Antibody substitutions against the ribonuclease VapC

The target is VapC, a ribonuclease of prokaryotic toxin-antitoxin systems. Its site is a mostly helical surface with both nonpolar and charged side chains, and the binder is an antibody Fv.

Target sequence: MVIDTSSLICILLGEPEAEQYAQRLAESEINVMSAVTWLETLLVITARRGDVGRESLAELLDLVGIVIVPVDAELAQIAYRAWLTYGKGRHPAGLNFGDCFSYALAKHRHEPLLFKGNDFSQTDILMTS

Starting design: VH: QVQLQESGPGLVKPSETLSLTCTVSGFFSNNDPWHWVRQAPGKGLEWLGVIALLGVTKYNTPFTSRLTISVDTSKNQFSLKLSSVTAADTAVYYCARARKLYFDHWGQGTLVTVSS VL: EIVLTQSPDFQSVTPKEKVTITCRASQSVGTNLHWYQQKPDQSPKLLIKHASTLVSGIPSRFSGSGSGTDFTLTINSLEAEDAATYYCQQQTNGLSTFGQGTKLEIK

Modelled complex:
């Protein structure tokens, strides 16, 4: 299962859906995210919670076994094509820079994406239940 | 100040379920990792499992079919149930809190004997 | 599973001597290795966190070193109160493991 930043931020900030997202992560045997998604999550949680947030993210990644996948030129090309099709200002899905890498990793691996919000649901991405 | 205290029956019959509760005084959060560790007489420490992140559990591989850890936030408690016990499950059982991947607080431990 | 192997299993030591205990991990754990002291009929007590950081209130005769797979706990000038069993511990992917323990006795 590929993990988007929105899922991790939901858990780390204790949003109303946090328990549901934590359970979905725990049920999945293999969880991955791109290095871009990892950086985006670090920046967001550090801006909101400082070092406490950074430490909480590290503990969450350890607890659920999330693997950070390197980004190469092939993945970046898939992310660029995702932006052309679904990008902000181009399509109602409105994928931003970070979203395109979550999308690209999920498409490249043929795996569902775990996310919060409506952006990815307006794309052809496989979704978790 | 966080303090942990194990409670439960000290004697359990073979094939039954061992049930223990850890009561936490002071700060309690179901986001903190709450662990169970045991120690058979004369033996080393054996990690059993953890509950964290609003109910996410991880169990040591030999125990995945027999072990359940749960949390009751209304009572500031977390619990262990180990089914189908044998004499090999006789041990001192500790509850513990982890932060930053190490155990910073431990309960006193409670001896559970599995015997007819 | 990451296995932690301690050495020695047992050591009888004269007071004021230097004691060295090793812990070897089956895979790299970076600096996420921690040391505990356990006296008879007591719960474990954290001594060293993250390989080398001494916990507040622990005597300075205790020190830790290492990274990756090879770690060392050192007691400079052993005291009688240091007679105990010592454990290393790590956690990776939410799964925690302990070394088998090293028992120190005082001659």
């Amino acid at each position: 299962m590929v993990i988007d930043t929105s899922s991790l931020i939901c858990i780390l900030l204790g949003e109303p859906e946090a328990e549901q997202y934590a359970q979905r992560l725990a049920e999945s045997e293999i969880n991955v995210m791109s290095a871009v998604t990892w950086l985006e999550t670090l920046l967001v949680i550090t801006a909101r919670r400082g070092d406490v947030g950074r430490e909480s993210l590290a503990e969450l990644l350890d607890l659920v076994g999330i693997v950070i996948v390197p980004v190469d030129a092939e993945l970046a090309q898939i992310a660029y094509r995702a932006w052309l099709t679904y990008g902000k200002g181009r399509h109602p899905a409105g994928l931003n820079f970070g979203d395109c890498f979550s999308y690209a990793l999920a498409k490249h691996r043929h795996e569902p994406l775990l996310f919060k919000g409506n952006d990815f649901s307006q794309t052809d991405i496989l979704m978790t239940s | 100040q966080v303090q942990l205290q194990e409670s439960g029956p000290g004697l359990v019959k073979p094939s039954e379920t061992l049930s223990l509760t850890c009561t936490v005084s002071g700060f309690f959060s179901n986001n903190d990792p709450w662990h169970w560790v045991r120690q058979a007489p004369g033996k080393g420490l054996e990690w059993l499992g953890v509950i964290a992140l609003l109910g996410v559990t991880k169990y040591n591989t030999p125990f995945t079919s027999r072990l359940t850890i749960s949390v009751d936030t209304s009572k500031n408690q977390f619990s262990l149930k180990l089914s189908s016990v044998t004499a090999a499950d006789t041990a001192v059982y500790y509850c513990a809190r982890a932060r930053k991947l190490y155990f910073d607080h431990w309960g006193q431990g409670t001896l559970v004997t599995v015997s007819s | 599973e990451i296995v932690l192997t301690q050495s020695p299993d047992f050591q009888s030591v004269t007071p004021k001597e230097k004691v060295t205990i090793t812990c070897r991990a089956s895979q790299s754990v970076g600096t996420n290795l921690h040391w505990y002291q356990q006296k008879p009929d007591q719960s474990p007590k954290l001594l060293i966190k993250h390989a080398s950081t001494l916990v507040s209130g622990i005597p300075s005769r205790f020190s830790g070193s290492g990274s990756g797979t090879d770690f060392t706990l050192t007691i400079n000038s052993l005291e009688a109160e240091d007679a105990a069993t010592y454990y290393c511990q790590q956690q990776t992917n939410g799964l925690s493991t302990f070394g088998q323990g090293t028992k120190l006795e005082i001659k």

Residues are numbered sequentially along each chain, not by an antibody numbering scheme. All structures and binding effects here are computed rather than measured, and they may be mistaken.

Round 1. Q: What do heavy-chain A52->Y and K100->Y, with light-chain G94->F, do to the starting design? A: Predicted affinity decreases sharply. Beforehand, heavy-chain A52 grazes target L63, heavy-chain K100 forms a salt bridge with target E55, and the backbone of light-chain G94 hydrogen-bonds to target D62. The variant cannot be placed reliably, so its contacts are unknown. Aromatic rings may crowd the spaces that alanine and glycine occupy, but no single substitution can be blamed. The starting design stays.

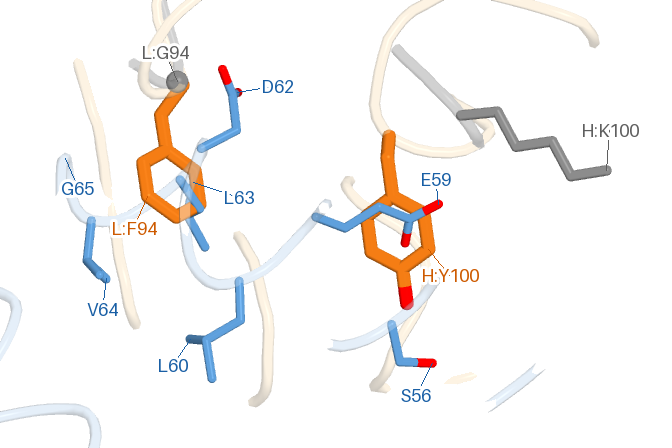
Heavy-chain K100->Y and light-chain G94->F, laid onto the earlier pose near target E59, D62 and L63, with old side chains gray, new ones orange and target residues blue. Throughout, dashed lines are the polar contacts of just the one model drawn; the text goes by what most predictions agree on, which may be fewer bonds.

Round 2. Q: How do heavy-chain V56->I and R99->K compare with the start? A: The variant is predicted to bind more tightly. In CDR-H2, V56 rests against target A22, A26 and L63. Isoleucine, one carbon larger, keeps these contacts and also reaches target V64. In CDR-H3, position 99 only brushes target E59 with either side chain. Fuller coverage of the nonpolar patch is the likelier explanation, although this round does not separate the substitutions. Both are carried forward.

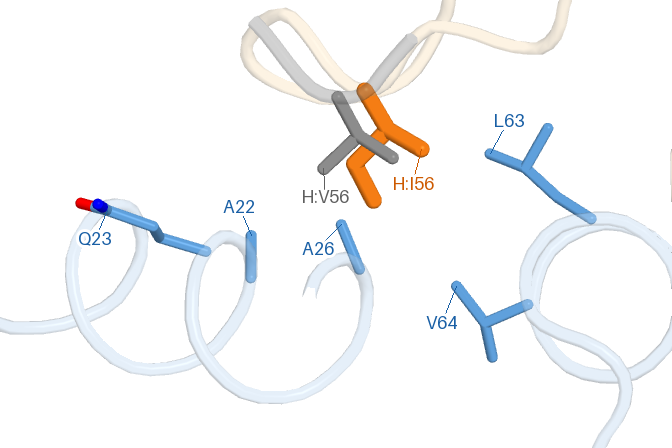
Heavy-chain V56->I beside target A22, A26, L63 and V64.

Round 3. Q: What follows from heavy-chain L53->F in CDR-H2? A: Predicted affinity increases over the best design so far. Leucine touches target I11 and L60, while phenylalanine extends to L12, E59 and L63 as well. The broad ring plausibly buries more of this largely hydrophobic surface. Nearby, heavy-chain N31 gains a hydrogen bond to the backbone of target L12. There are apparent costs: heavy-chain L54 leaves target A18 and A22, and heavy-chain D32 approaches the similarly charged target E59. F53 is kept.

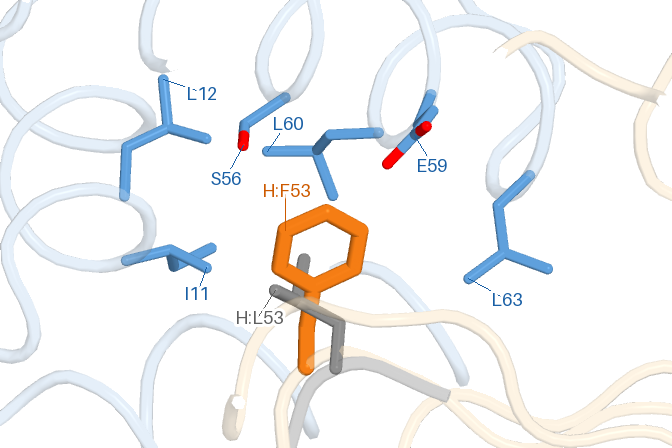
Heavy-chain L53->F among target I11, L12, E59, L60 and L63.

Round 4. Q: What happens with heavy-chain V50->H and I56->M? A: This design is predicted to bind far more weakly. V50 lies at the fringe of target L63, and I56 covers the adjoining nonpolar patch. No dependable model of the new complex emerges. A polar histidine may fit poorly there, or flexible methionine may fill the patch less well than isoleucine, but both ideas are conjecture. Neither substitution is kept.

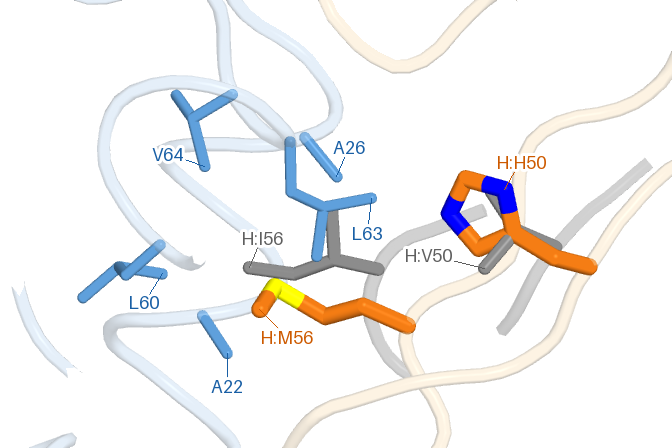
Heavy-chain I56->M and V50->H with target A22, A26, L60, L63 and V64.

Round 5. Q: How does light-chain G94->R in CDR-L3 fare? A: There is a large decrease in predicted affinity. Glycine uses its backbone to hydrogen-bond with target D62. Arginine lies against target D62, L63 and G65 but loses that bonding, and the bond from light-chain Q91 to target D62 goes too. Glycine probably allows a close approach or backbone shape that a long side chain disrupts. G94 stays.

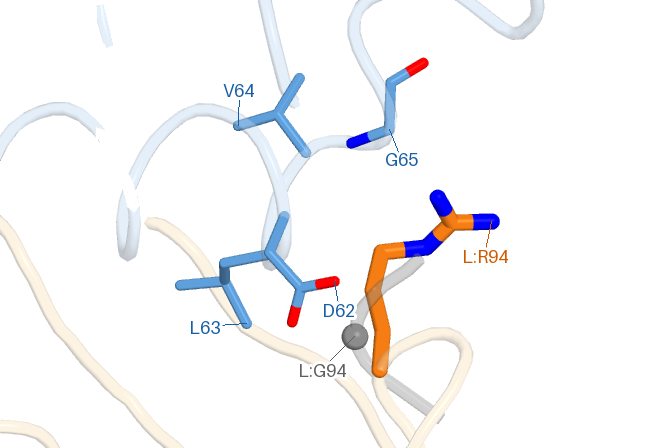
Light-chain G94->R next to target D62, L63 and G65.

Round 6. Q: What is the effect of heavy-chain P33->A in CDR-H1? A: Predicted affinity is about the same. Proline leans on target E59, whereas alanine makes no lasting contact. Heavy-chain D32 also ceases to sit near target E59, so reduced repulsion may offset the lost packing, or both may matter little. The best design so far retains P33.

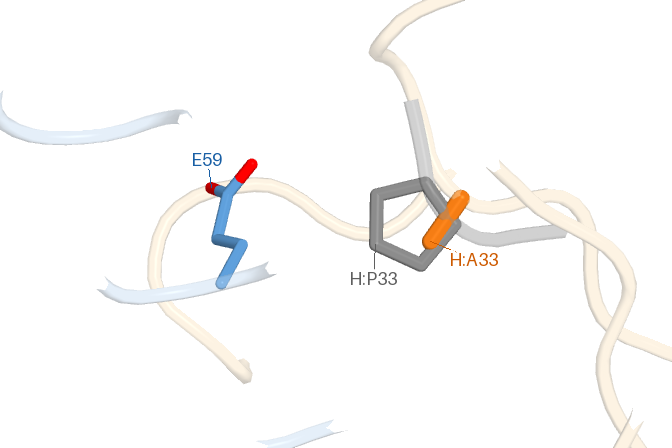
Heavy-chain P33->A near target E59.

Round 7. Q: What does heavy-chain K58->W in CDR-H2 do? A: The variant is predicted to bind much more weakly. Lysine touches target L63. Tryptophan spreads over target A22, A26, L63 and V64, the patch that heavy-chain I56 already occupies, and the antibody shifts on the target. Heavy-chain I56 loses target L63 and V64, and heavy-chain N31 loses its bond to target L12. New hydrogen bonds form elsewhere, but the ring seems to displace more than it contributes. K58 stays.

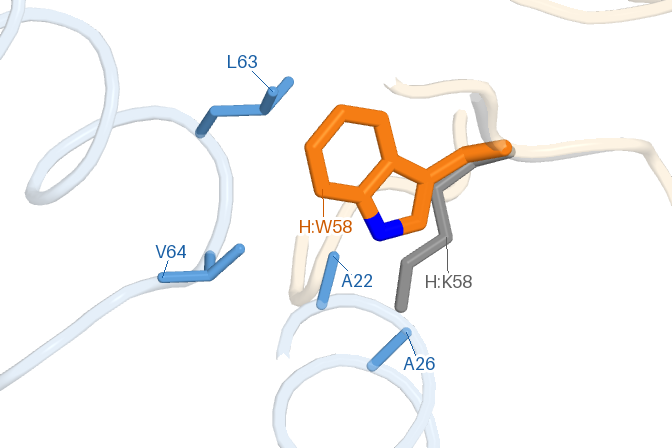
Heavy-chain K58->W by target A22, A26, L63 and V64, with the old binder laid onto the new pose.

Round 8. Q: What results from heavy-chain F53->P and K99->R with light-chain Q91->R? A: Predicted affinity decreases greatly. Proline gives up all of the ring's contacts with target I11, L12, E59, L60 and L63, while heavy-chain position 99 still only skims target E59. Light-chain R91 replaces a hydrogen bond to target D62 with salt bridges to E59 and D62. Lost hydrophobic packing may outweigh the new charge pairs, though the individual effects are not isolated. All three are dropped.

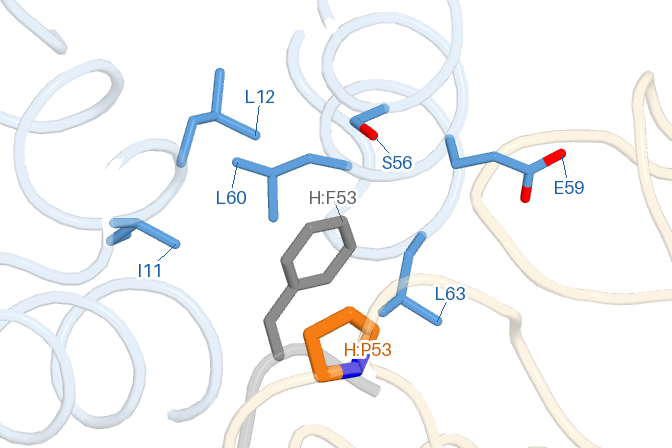
Heavy-chain F53->P among target I11, L12, E59, L60 and L63.

Round 9. Q: How does light-chain Q91->Y in CDR-L3 compare with the best design so far? A: It is predicted to bind more weakly. Glutamine hydrogen-bonds to target D62, but tyrosine finds no stable partner. Target D62 also loses its contact with heavy-chain L101 and its backbone-to-backbone bond with light-chain G94. The bulky ring appears to unsettle the whole arrangement around this aspartate, so Q91 remains.

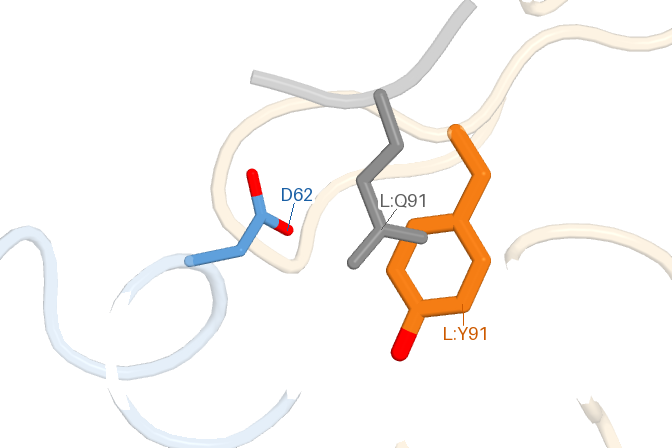
Light-chain Q91->Y near target D62.

Round 10. Q: What happens with heavy-chain K58->R? A: Predicted affinity hardly changes. Both side chains lie against target L63, and arginine adds a hydrogen bond to its backbone. That bond brings no evident benefit, perhaps because it merely replaces one to water. A flexible, positively charged side chain seems to fit here where tryptophan does not. K58 is retained.

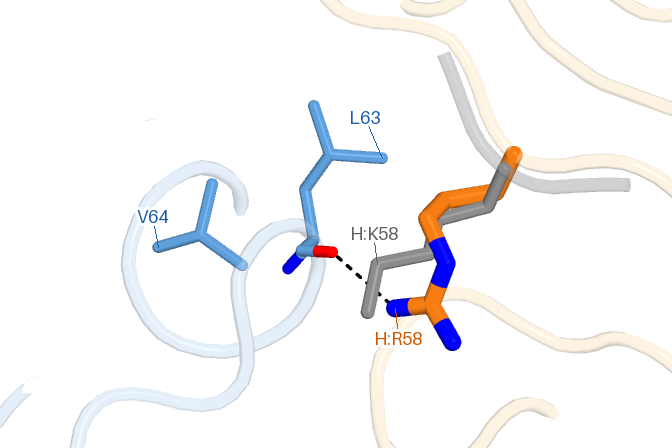
Heavy-chain K58->R beside target L63 and V64.

Round 11. Q: What is the effect of heavy-chain L54->Y in CDR-H2? A: The design is predicted to bind more tightly. Leucine at this stage only grazes target E19, while tyrosine settles against target I11, A18 and E19. Its longer, flat side chain probably covers surface that leucine leaves open. This apparently outweighs the losses elsewhere, including the contact of heavy-chain F53 with target L12. Y54 joins the best design so far.

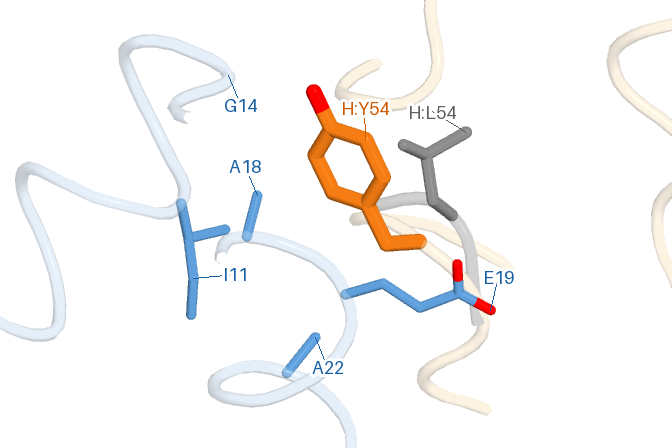
Heavy-chain L54->Y with target I11, A18, E19 and A22.

Round 12. Q: What does heavy-chain K100->D in CDR-H3 do? A: It leaves predicted affinity essentially unchanged. Lysine forms a salt bridge with target E55. Aspartate pairs with target R54 instead, at the price of lying near the negative E55, and the backbone hydrogen bond to target E59 persists. Heavy-chain K99 takes over the bridge to target E55. With opposite charges side by side, the target seems able to accommodate either sign. The substitution is not adopted from this round.

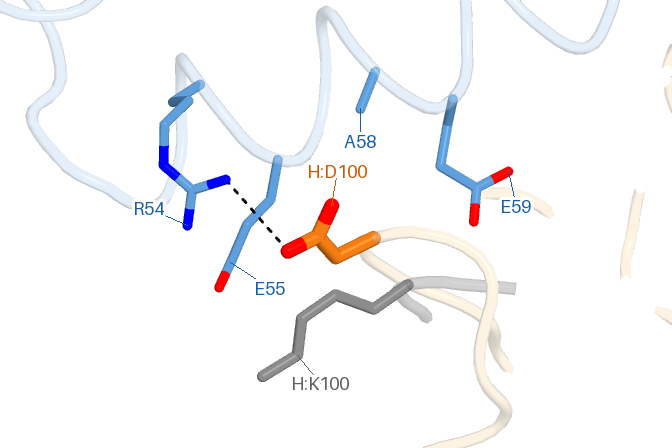
Heavy-chain K100->D near target R54, E55 and E59.

Round 13. Q: How does heavy-chain I56->W fare? A: Predicted affinity decreases. Tryptophan keeps the contacts with target A22, A26, L63 and V64 and adds L25. However, heavy-chain Y54 loses target I11 and E19, and heavy-chain N31 loses its bond to target L12. The large ring may prop its neighbors away from the surface, which suggests a size limit at this position. I56 stays.

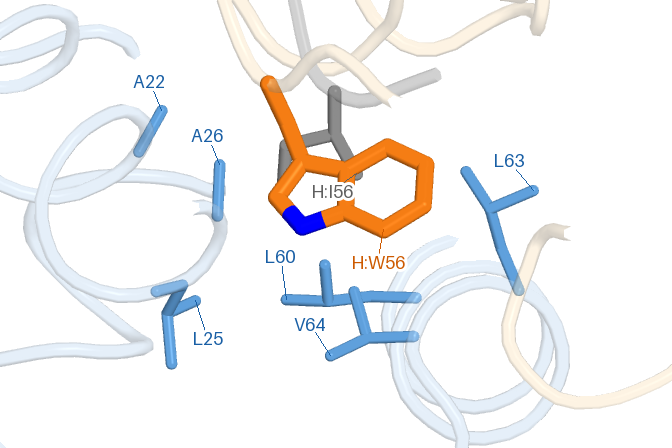
Heavy-chain I56->W against target A22, L25, A26, L63 and V64.

Round 14. Q: What follows from heavy-chain A98->S and K100->D with light-chain T92->H? A: Together they increase predicted affinity. In CDR-H3, A98 has no persistent contact, whereas serine, with its small hydroxyl, hydrogen-bonds to target E59. The backbone of heavy-chain K99 gains a bond to that glutamate too. Heavy-chain position 100 again trades a salt bridge with target E55 for one with R54, and light-chain position 92 stays at the edge of target D62. Since heavy-chain K100->D alone is neutral, the bonding around target E59 is a plausible cause, but serine is not tested separately. All three are carried forward.

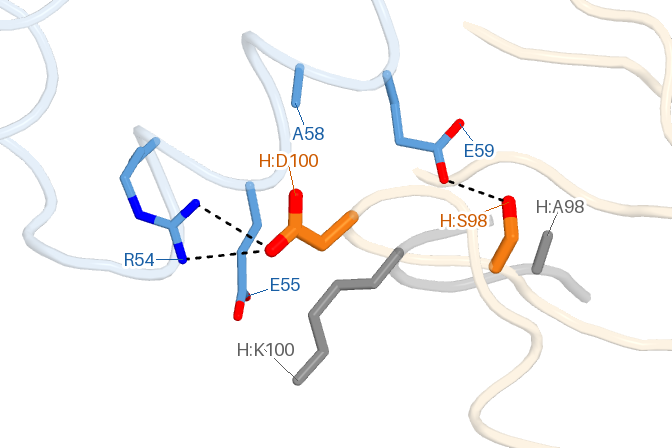
Heavy-chain K100->D and A98->S with target R54, E55 and E59.

Round 15. Q: What do heavy-chain Y54->V and K58->M do? A: The variant is predicted to bind more weakly. Y54 now covers target A18, E19 and A22, of which valine reaches only E19. K58 here both touches target L63 and hydrogen-bonds to its backbone, while methionine has no side-chain donor and scarcely meets it. Either loss could explain the result, and neither substitution is kept.

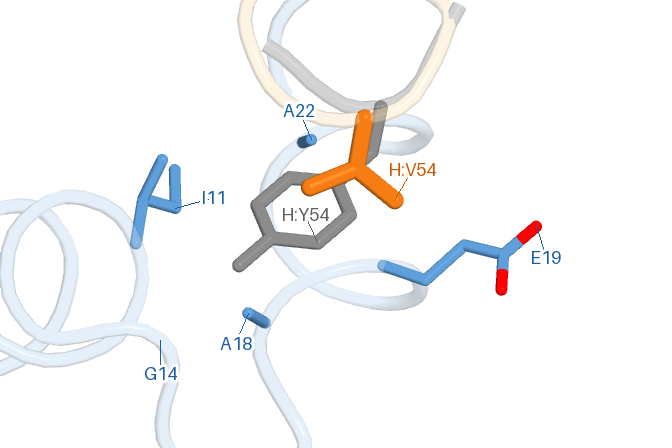
Heavy-chain Y54->V beside target A18, E19 and A22.

Round 16. Q: What is the effect of heavy-chain K99->R? A: Predicted affinity stays roughly level. Arginine preserves the backbone hydrogen bond to target E59 but gives up lysine's contact with target E55, and heavy-chain D100 loses its own bond to target E59. The contacts do not explain why these losses cost so little. The result hints that heavy-chain I56 drives the gain in round 2, although the surrounding sequence differs. K99 is retained.

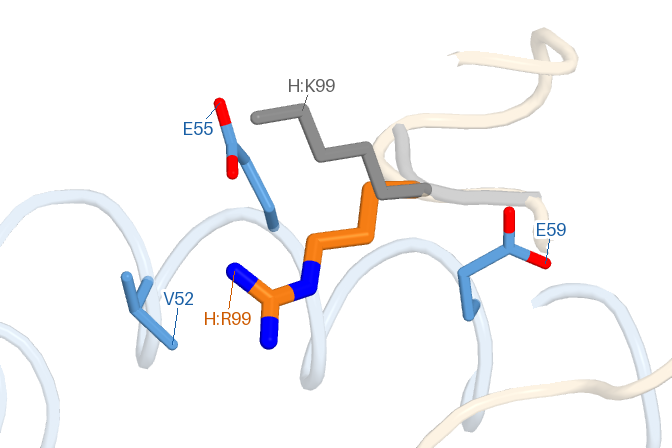
Heavy-chain K99->R near target V52, E55 and E59.

The best design overall comes from round 14 and is predicted to bind far more tightly than the start, with a confidently modelled interface. It carries heavy-chain L53->F, L54->Y, V56->I, A98->S, R99->K and K100->D, plus light-chain T92->H.

Final design: VH: QVQLQESGPGLVKPSETLSLTCTVSGFFSNNDPWHWVRQAPGKGLEWLGVIAFYGITKYNTPFTSRLTISVDTSKNQFSLKLSSVTAADTAVYYCARSKDLYFDHWGQGTLVTVSS VL: EIVLTQSPDFQSVTPKEKVTITCRASQSVGTNLHWYQQKPDQSPKLLIKHASTLVSGIPSRFSGSGSGTDFTLTINSLEAEDAATYYCQQQHNGLSTFGQGTKLEIK

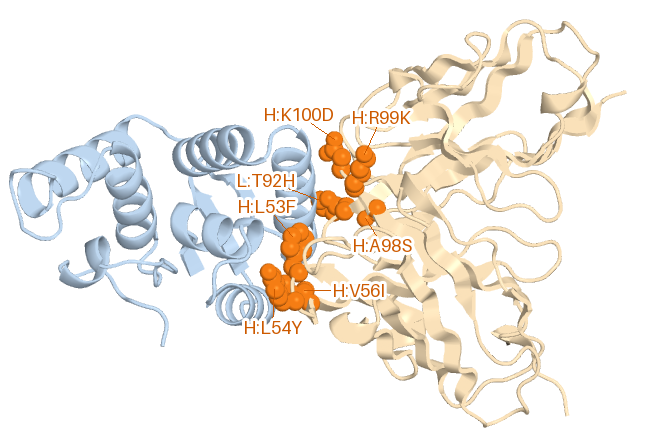
The whole final complex, with the target pale blue, the binder pale orange and side chains that differ from the start as orange spheres.

On VapC's largely nonpolar surface, around A18, A22, A26, L60 and L63, the predictions favor a closely fitted CDR-H2. That means aromatic rings at heavy-chain 53 and 54, a medium-sized branched side chain such as isoleucine at 56, and lysine or arginine at 58.

At target E59 and D62, they favor hydrogen bonds, supplied by heavy-chain S98, light-chain Q91 and the backbones of CDR-H3 and CDR-L3, with glycine at light-chain 94. Other heavy-chain positions are more forgiving: 33 accepts proline or alanine, 99 lysine or arginine, and 100 lysine or aspartate.

The predictions disfavor tryptophan at heavy-chain 56 or 58, bulky replacements at light-chain 91 or 94, and combinations that remove the rings at heavy-chain 53 or 54. On this target, a larger side chain tends to raise predicted affinity when it covers open surface, and to lower it when it displaces the hydrogen bonds of its neighbors.